The target was an EfeO-type cupredoxin-like domain-containing protein from Azospirillum.

Target sequence: MSAAASPTLAGDDPSFIIEFNDGTMSPQRLEVPADTRFELRLVNKGRTPAEFESLPLRKEKVLAPESESFMVIKGLDPGEYPFFDDFHPEAPPAVLVAK

Starting antibody Fv, with VH and VL each numbered sequentially: VH: DVQLQESGPSLVKPSQTLSLTCSVTGDSISSGLWSWIRKFPGNRLEYMGYVLSVDIAGYNPSLKSRISITRDTSKNQYYLDLNSVTTEDTATYYCANLQNGYWGQGTLVTVSA VL: DIVLTQSPATLSVTPGNSVSLSCRASQSINNRLHWYQQKSHESPRLLIKYANFLLSGIPSRFSGSGSGTDFTLSINSVETEDFGMYFCQQRSPFSWTFGGGTKLEIK

Folding the sequences together gives this model.
């Protein structure tokens, strides 16, 4: 029996977008499903570096100017998960809301 | 597991360029922020600068006229060049990914005639 | 430049006792203060970020507190493996600086 690699046929995870732009983050509140794996697409539209950093998620990713990246978040308990941009510390933090 | 390892000369003469390599395994340097830090005799640490996943680097202003940090993603390595060294540049040099807390073992570089 | 002043420079302690290490910033840095440990012949290890967030795998006897300009690293019931250098660090987009360190040594 051959162990051939097959294409992944699983349905797509829900995908959500956070945009950074030289000290702004959009949206400021992002609703995501609780207890569900999802993809988080991070897009830096600015001309300066940005960072997604969330202490409660224990996740961070640095974004070069005019770039994007992705992360997968595995099932979150319901609640709020603040995140901030450490390259723009004067910007108000934003939040993921799992429900 | 992510591992960082510094390599390069242990002795450099004044006025020469100090060139070091950081080899990274277990993660790709094509993304993230990759740094150089040094520790002087007497245990003072100095952040030197970083390179990002594109051709963007940031440098400590005290070093900006003589430092260059570059990368080669095909080799998964990044580099430090420090020009015009003096004996005051004698230190243990570390490569690091500070956001994730990964550091190399450090390499002592002595600048001496 | 933001200057971080650590005190004391050397702290002698008998294992089992508790200690507090101080880091003072020359201007407010809110909670953007990080703590590292460096044992002899090892690289620095991040213990705590953002003043009080303990990293995974770091023993719970370590804790951090403070905000603004005054920060403290506390070690409850020091163990022999804890001796070494402790550094605080601040990170701003244009200047990342370290304190001068505190040497924790056996009394």
């Amino acid at each position: 029996m051959s162990a051939a690699a097959s294409p992944t046929l699983a349905g797509d995870d829900p995908s959500f977008i956070i945009e950074f732009n030289d000290g702004t983050m959009s949206p400021q509140r992002l609703e995501v499903p609780a207890d569900t794996r999802f993809e988080l697409r991070l897009v830096n539209k600015g001309r300066t570096p940005a960072e997604f950093e969330s202490l409660p998620l224990r996740k961070e990713k640095v974004l070069a100017p005019e770039s994007e990246s992705f992360m997968v978040i595995k099932g979150l308990d319901p609640g709020e998960y603040p995140f901030f941009d450490d390259f723009h510390p004067e910007a108000p933090p934003a939040v993921l809301v799992a429900k | 597991d992510v591992q960082l390892q510094e390599s390069g000369p242990s002795l450099v003469k004044p006025s020469q360029t100090l060139s070091l390599t950081c080899s990274v395994t277990g993660d790709s340097i094509s993304s993230g922020l990759w740094s150089w830090i040094r520790k002087f005799p007497g245990n003072r640490l100095e952040y030197m600068g970083y390179v990002l996943s594109v051709d963007i680097a940031g440098y400590n202003p005290s070093l900006k006229s003589r430092i260059s940090i570059t990368r080669d993603t095909s080799k998964n390595q990044y580099y430090l060049d420090l020009n015009s060294v003096t004996t005051e540049d004698t230190a243990t040099y570390y490569c690091a990914n500070l956001q994730n807390g990964y550091w190399g073992q450090g390499t002592l570089v002595t600048v001496s005639a | 430049d933001i200057v971080l002043t650590q005190s004391p420079a050397t702290l002698s302690v008998t294992p089992g006792n508790s200690v507090s290490l101080s880091c003072r910033a020359s201007q407010s840095i809110n909670n953007r203060l990080h703590w590292y440990q460096q044992k002899s012949h090892e690289s620095p290890r991040l213990l705590i970020k953002y003043a009080n967030f303990l990293l995974s795998g770091i023993p719970s006897r370590f804790s951090g507190s403070g905000s603004g300009t005054d920060f403290t690293l506390s070690i409850n019931s020091v163990e022999t493996e804890d001796f070494g250098m402790y550094f605080c660090q601040q990170r701003s987009p244009f200047s990342w600086t370290f304190g001068g360190g505190t040497k924790l040594e056996i009394k």

Every structure and outcome below reflects a computational view of the interface, and none was measured in a laboratory.

## Candidate 1: VL Y50->R

Judged against the starting design, which served as the first running best, the VL Y50->R variant's predicted hold on the target was looser. In CDR-L2, the tyrosine had hydrogen-bonded to target E53 and D86 while packing against both, as well as L55 and F84. Arginine might seem a natural partner for two carboxylates, but the variant could not be placed reliably on the target. The site probably needed a flat ring along with a hydrogen bond donor, and Y50 was kept.

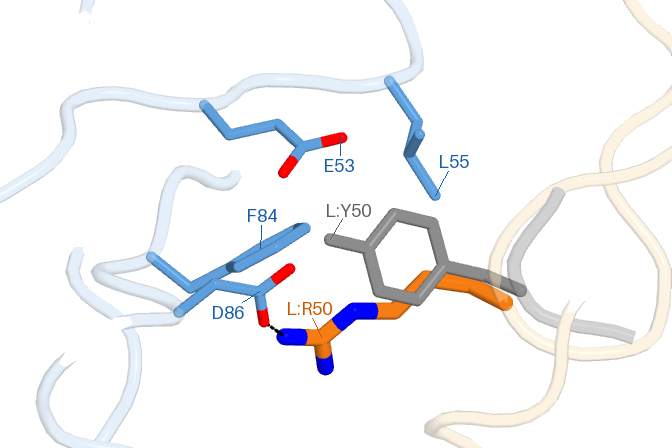
VL Y50->R is shown with the old side chain in gray, the new one in orange, and target E53, L55, F84 and D86 in blue. In every panel, a dashed line is a polar contact in that particular model; only those that persist from model to model count as bonds in the text.

## Candidate 2: VL L54->S

Against the target, VL L54->S made for an essentially unchanged binder in the prediction. This CDR-L2 leucine had only grazed target R58, whereas the serine formed a backbone hydrogen bond to it. Such a bond requires no particular side chain, which may explain the indifference. The substitution was not carried forward.

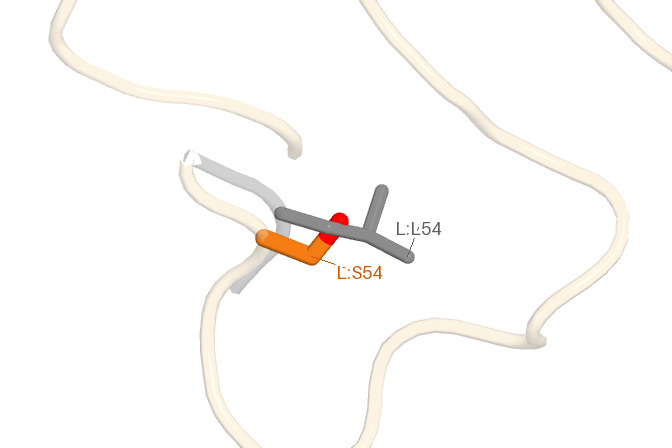
VL L54->S is shown with no target residue near enough to be drawn.

## Candidate 3: VL P93->G

The VL P93->G variant's computed affinity, compared with that of the running best, was lower. Proline in CDR-L3 had rested against target F87 and P89, and with glycine no dependable binding arrangement emerged. Removing the ring presumably took away a nonpolar surface and made the loop more flexible, so proline stayed.

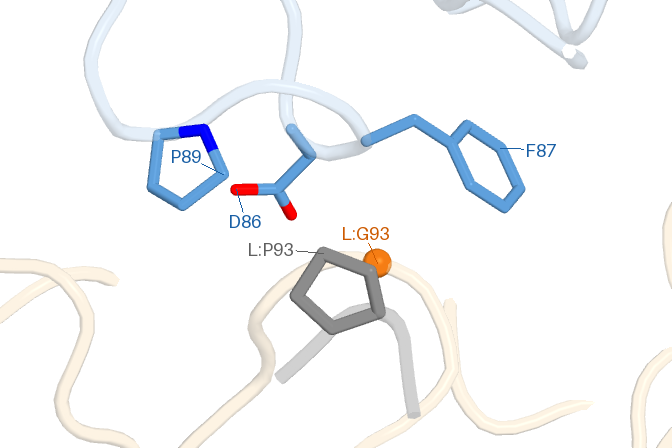
VL P93->G is shown beside target D86, F87 and P89.

## Candidate 4: VL K49->R

With VL K49->R, the modelled hold on the target was looser than that of the running best. Although a framework residue, the lysine had formed salt bridges with target E53 and E60 and packed against L55. Arginine preserved the charge, yet left the geometry of the complex uncertain. Its broader guanidinium group may have fitted poorly between the two glutamates.

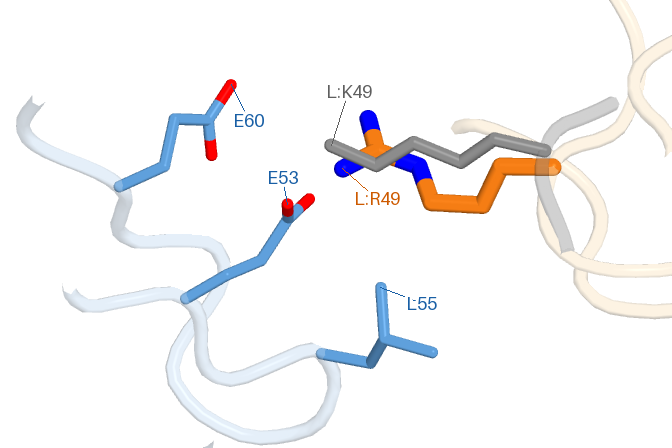
VL K49->R is laid onto the earlier design's pose, with target E53, L55 and E60.

## Candidate 5: VH Y50->L

VH Y50->L was predicted to make for a worse binder. This CDR-H2 tyrosine had made only glancing contact with target P49 and F87, but the leucine variant had no well-defined position on the target. Such light contacts did not explain the loss, although the ring may have supported neighbouring binder residues. Tyrosine was retained.

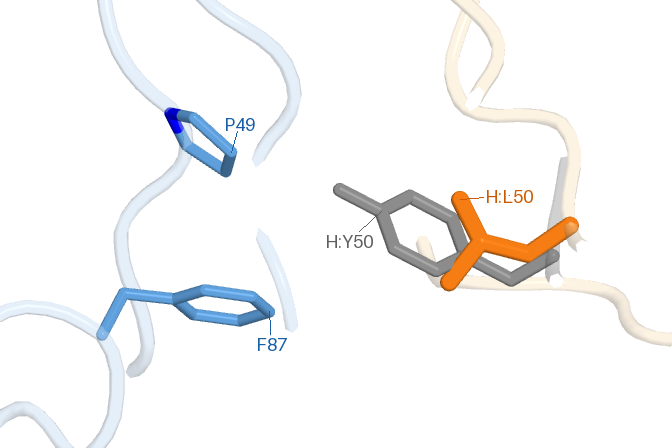
VH Y50->L is shown near target P49 and F87.

## Candidate 6: VL K49->I

The expected affinity of the VL K49->I variant was far lower than that of the running best. Isoleucine, being short, branched and uncharged, could not replace the lysine's salt bridges to target E53 and E60, and no trustworthy pose was found. A nonpolar group here probably left both carboxylates without a compensating charge.

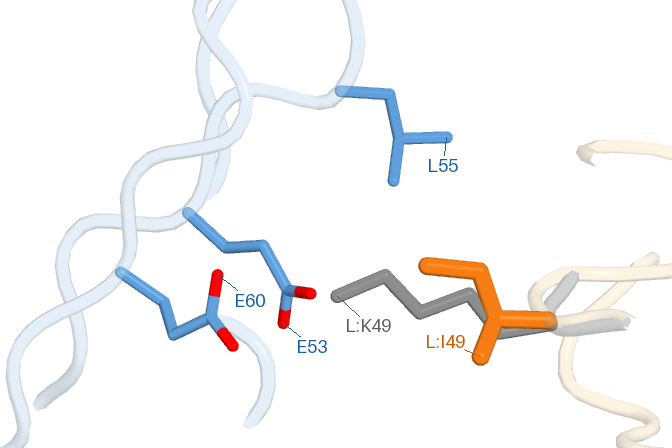
VL K49->I is superimposed on the earlier design's pose, beside target E53, L55 and E60.

## Candidate 7: VH V54->P

Judged against the running best, the VH V54->P variant's predicted hold was firmer. The valine in CDR-H2 had packed against target A64, while proline made no persistent contact with the target, so the contacts did not account for the gain. Proline restricts backbone rotation and may have favored a loop shape suited to binding. This candidate became the running best.

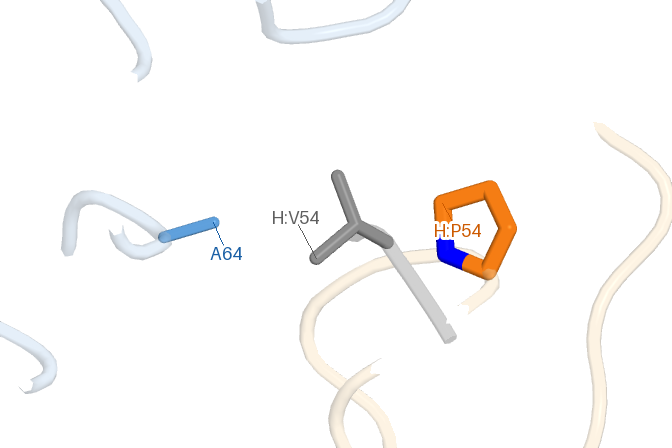
VH V54->P is shown with target A64.

## Candidate 8: VL K49->M

Against the target, VL K49->M made for a worse binder, as computed. Methionine packed against target L55 but gave up the salt bridges to E53 and E60. Elsewhere, VL P93 gained packing against target F87, while the hydrogen bonds from VL S56 and the VL L54 backbone to target R58 disappeared.

Methionine approximated the shape of lysine without its charge, arginine had offered the charge in another shape, and isoleucine had offered neither. Together they suggested that the position needed both, and K49 remained.

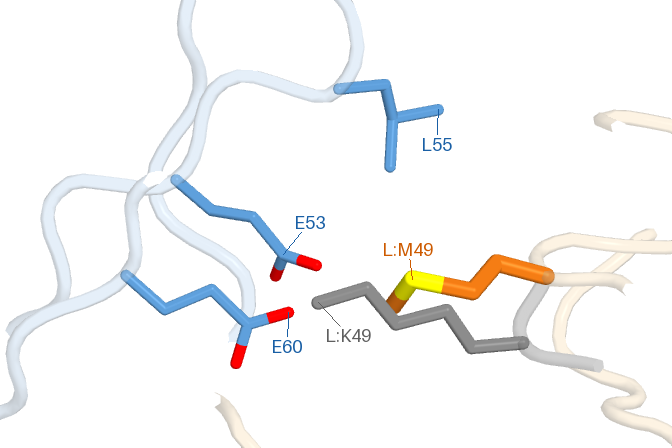
VL K49->M is shown among target E53, L55 and E60.

## Candidate 9: VH I56->W

Compared with that of the running best, the VH I56->W variant's predicted affinity was far higher. Isoleucine at this CDR-H2 position had packed only against target P65. Tryptophan kept that contact and also reached T48 and P49, thereby spanning two target loops. Proline rings pack well against aromatic faces, so the broad indole probably covered surface that the smaller side chain had left exposed. W56 joined VH P54 in the running best.

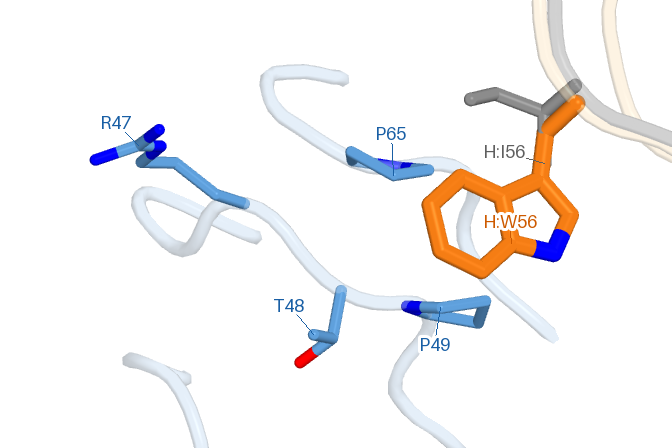
VH I56->W is shown with target R47, T48, P49 and P65.

## Candidate 10: VL R32->F

VL R32->F loosened the modelled hold on the target relative to the running best. The CDR-L1 arginine had engaged target D86 through a salt bridge and a hydrogen bond to its backbone, and had also lain against P89. Phenylalanine preserved only the packing against P89. Nonpolar contact apparently could not make up for the polar bonds, and the substitution was set aside.

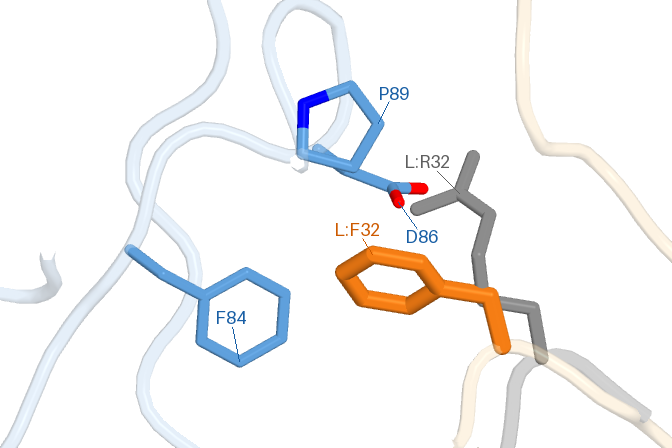
VL R32->F is shown beside target F84, D86 and P89.

## Candidate 11: VH S53->P

In the prediction, VH S53->P made for a worse binder. Serine and proline alike merely brushed target A64, so the contacts offered no explanation. A proline directly before VH P54 may have strained CDR-H2 or removed a hydrogen bond within the loop. The benefit of proline at one position did not extend to its neighbour, and serine was kept.

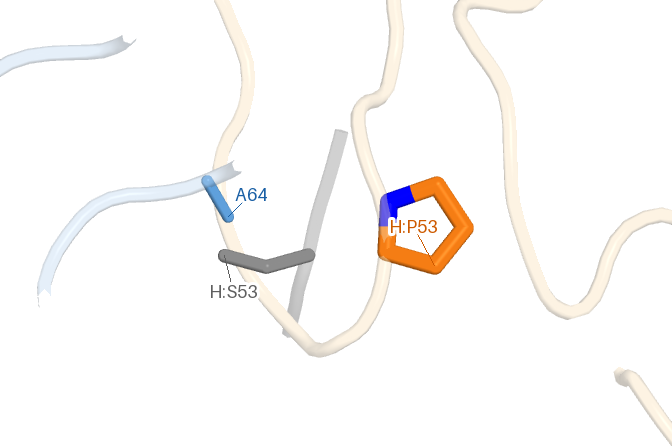
VH S53->P is shown near target A64.

## Candidate 12: VL R32->S

The VL R32->S variant's computed affinity fell far below that of the running best. Serine scarcely reached target D86, losing the arginine's salt bridge and hydrogen bond there along with its packing against P89. Phenylalanine had retained that packing and suffered less, which suggested that both reach and charge mattered. R32 stayed in place.

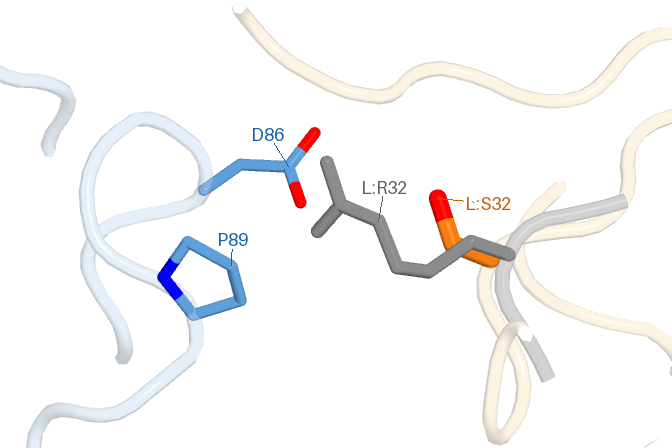
VL R32->S is shown with target D86 and P89.

## Candidate 13: VH N100->K

Judged against the running best, the VH N100->K variant was expected to hold the target more loosely. The CDR-H3 asparagine had made no lasting contact with the target. Lysine came just within reach of target E60 but formed no salt bridge. The contacts left the cause unclear, though E60 already paired with VL K49, and another positive charge nearby may have been unfavorable. Asparagine was retained.

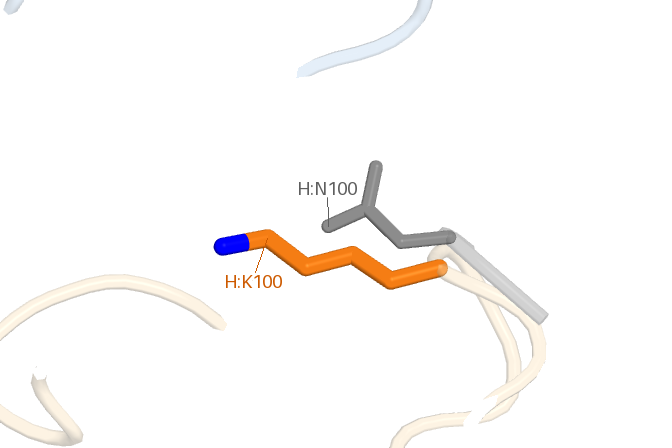
VH N100->K is shown without target residues, none being close enough to draw.

## Candidate 14: VH S31->E

Against the target, VH S31->E made for a better predicted binder. The CDR-H1 serine had lacked a stable partner on the target, whereas glutamate formed a salt bridge with target K61 and a hydrogen bond with S69. Its greater length and negative charge probably allowed it to extend the interface to these strand residues. The substitution was carried into the running best.

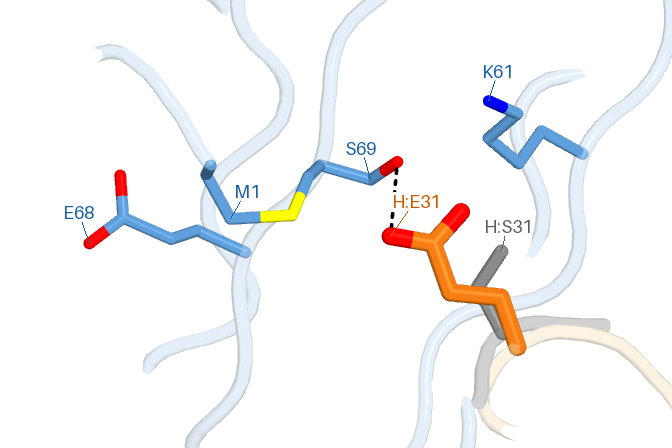
VH S31->E is shown with target M1, K61, E68 and S69.

## Candidate 15: VH L52->I

The VH L52->I variant's modelled affinity was about the same as that of the running best. Both isomers packed from CDR-H2 against target P49, V62 and A64. This nonpolar patch seemed to tolerate a change in branching at constant size, and leucine was left in place.

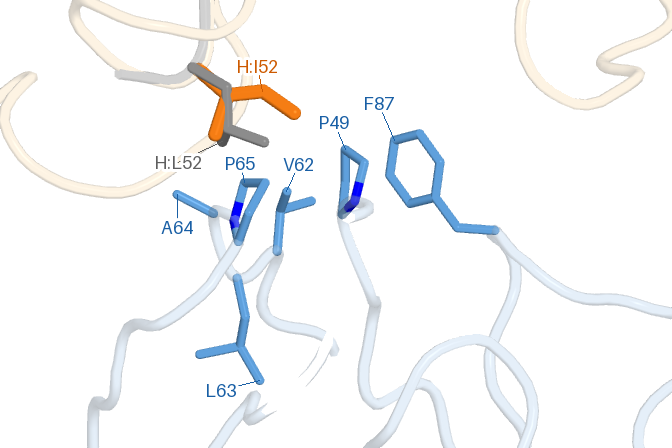
VH L52->I is shown among target P49, V62, L63, A64, P65 and F87.

## The resulting design and the target's preferences

The best design overall combined VH S31->E/V54->P/I56->W with an unchanged VL. It was predicted to bind far better than the starting design, and its interface was modelled with confidence.

Final sequence: VH: DVQLQESGPSLVKPSQTLSLTCSVTGDSISEGLWSWIRKFPGNRLEYMGYVLSPDWAGYNPSLKSRISITRDTSKNQYYLDLNSVTTEDTATYYCANLQNGYWGQGTLVTVSA VL: DIVLTQSPATLSVTPGNSVSLSCRASQSINNRLHWYQQKSHESPRLLIKYANFLLSGIPSRFSGSGSGTDFTLSINSVETEDFGMYFCQQRSPFSWTFGGGTKLEIK

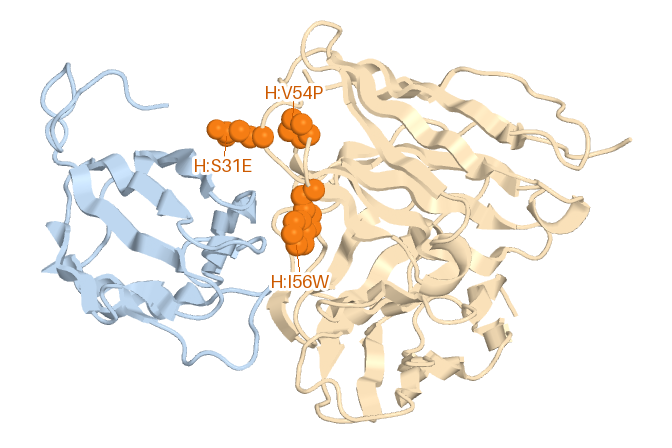
The whole final complex is shown with the target in pale blue, the binder in pale orange, and the side chains of VH S31->E/V54->P/I56->W as orange spheres.

On VL, the predictions favored closely matched partners for the target's acidic residues: lysine at 49 for E53 and E60, tyrosine at 50 for E53 and D86, and arginine at 32 for D86. They also favored proline at VL 93 against target F87 and P89. VL F53, S56 and the backbone of L54 met target R58.

On VH, they favored nonpolar packing, with a large aromatic residue at 56 across target T48, P49 and P65, and leucine or isoleucine at 52 against P49, V62 and A64. Glutamate at VH 31 added a partner for target K61, and proline at VH 54 helped without steady contact. VH L33 and Q99 also packed against target V62, but were never varied.

The changes to avoid were those that stripped the charge from VL 32 or 49, put arginine at VL 49 or 50, or removed the ring at VL 93 or VH 50. Proline at VH 53 and lysine at VH 100 were also disfavored. Overall, the predictions favored preserving the VL polar network while adding complementary contacts from the VH loops.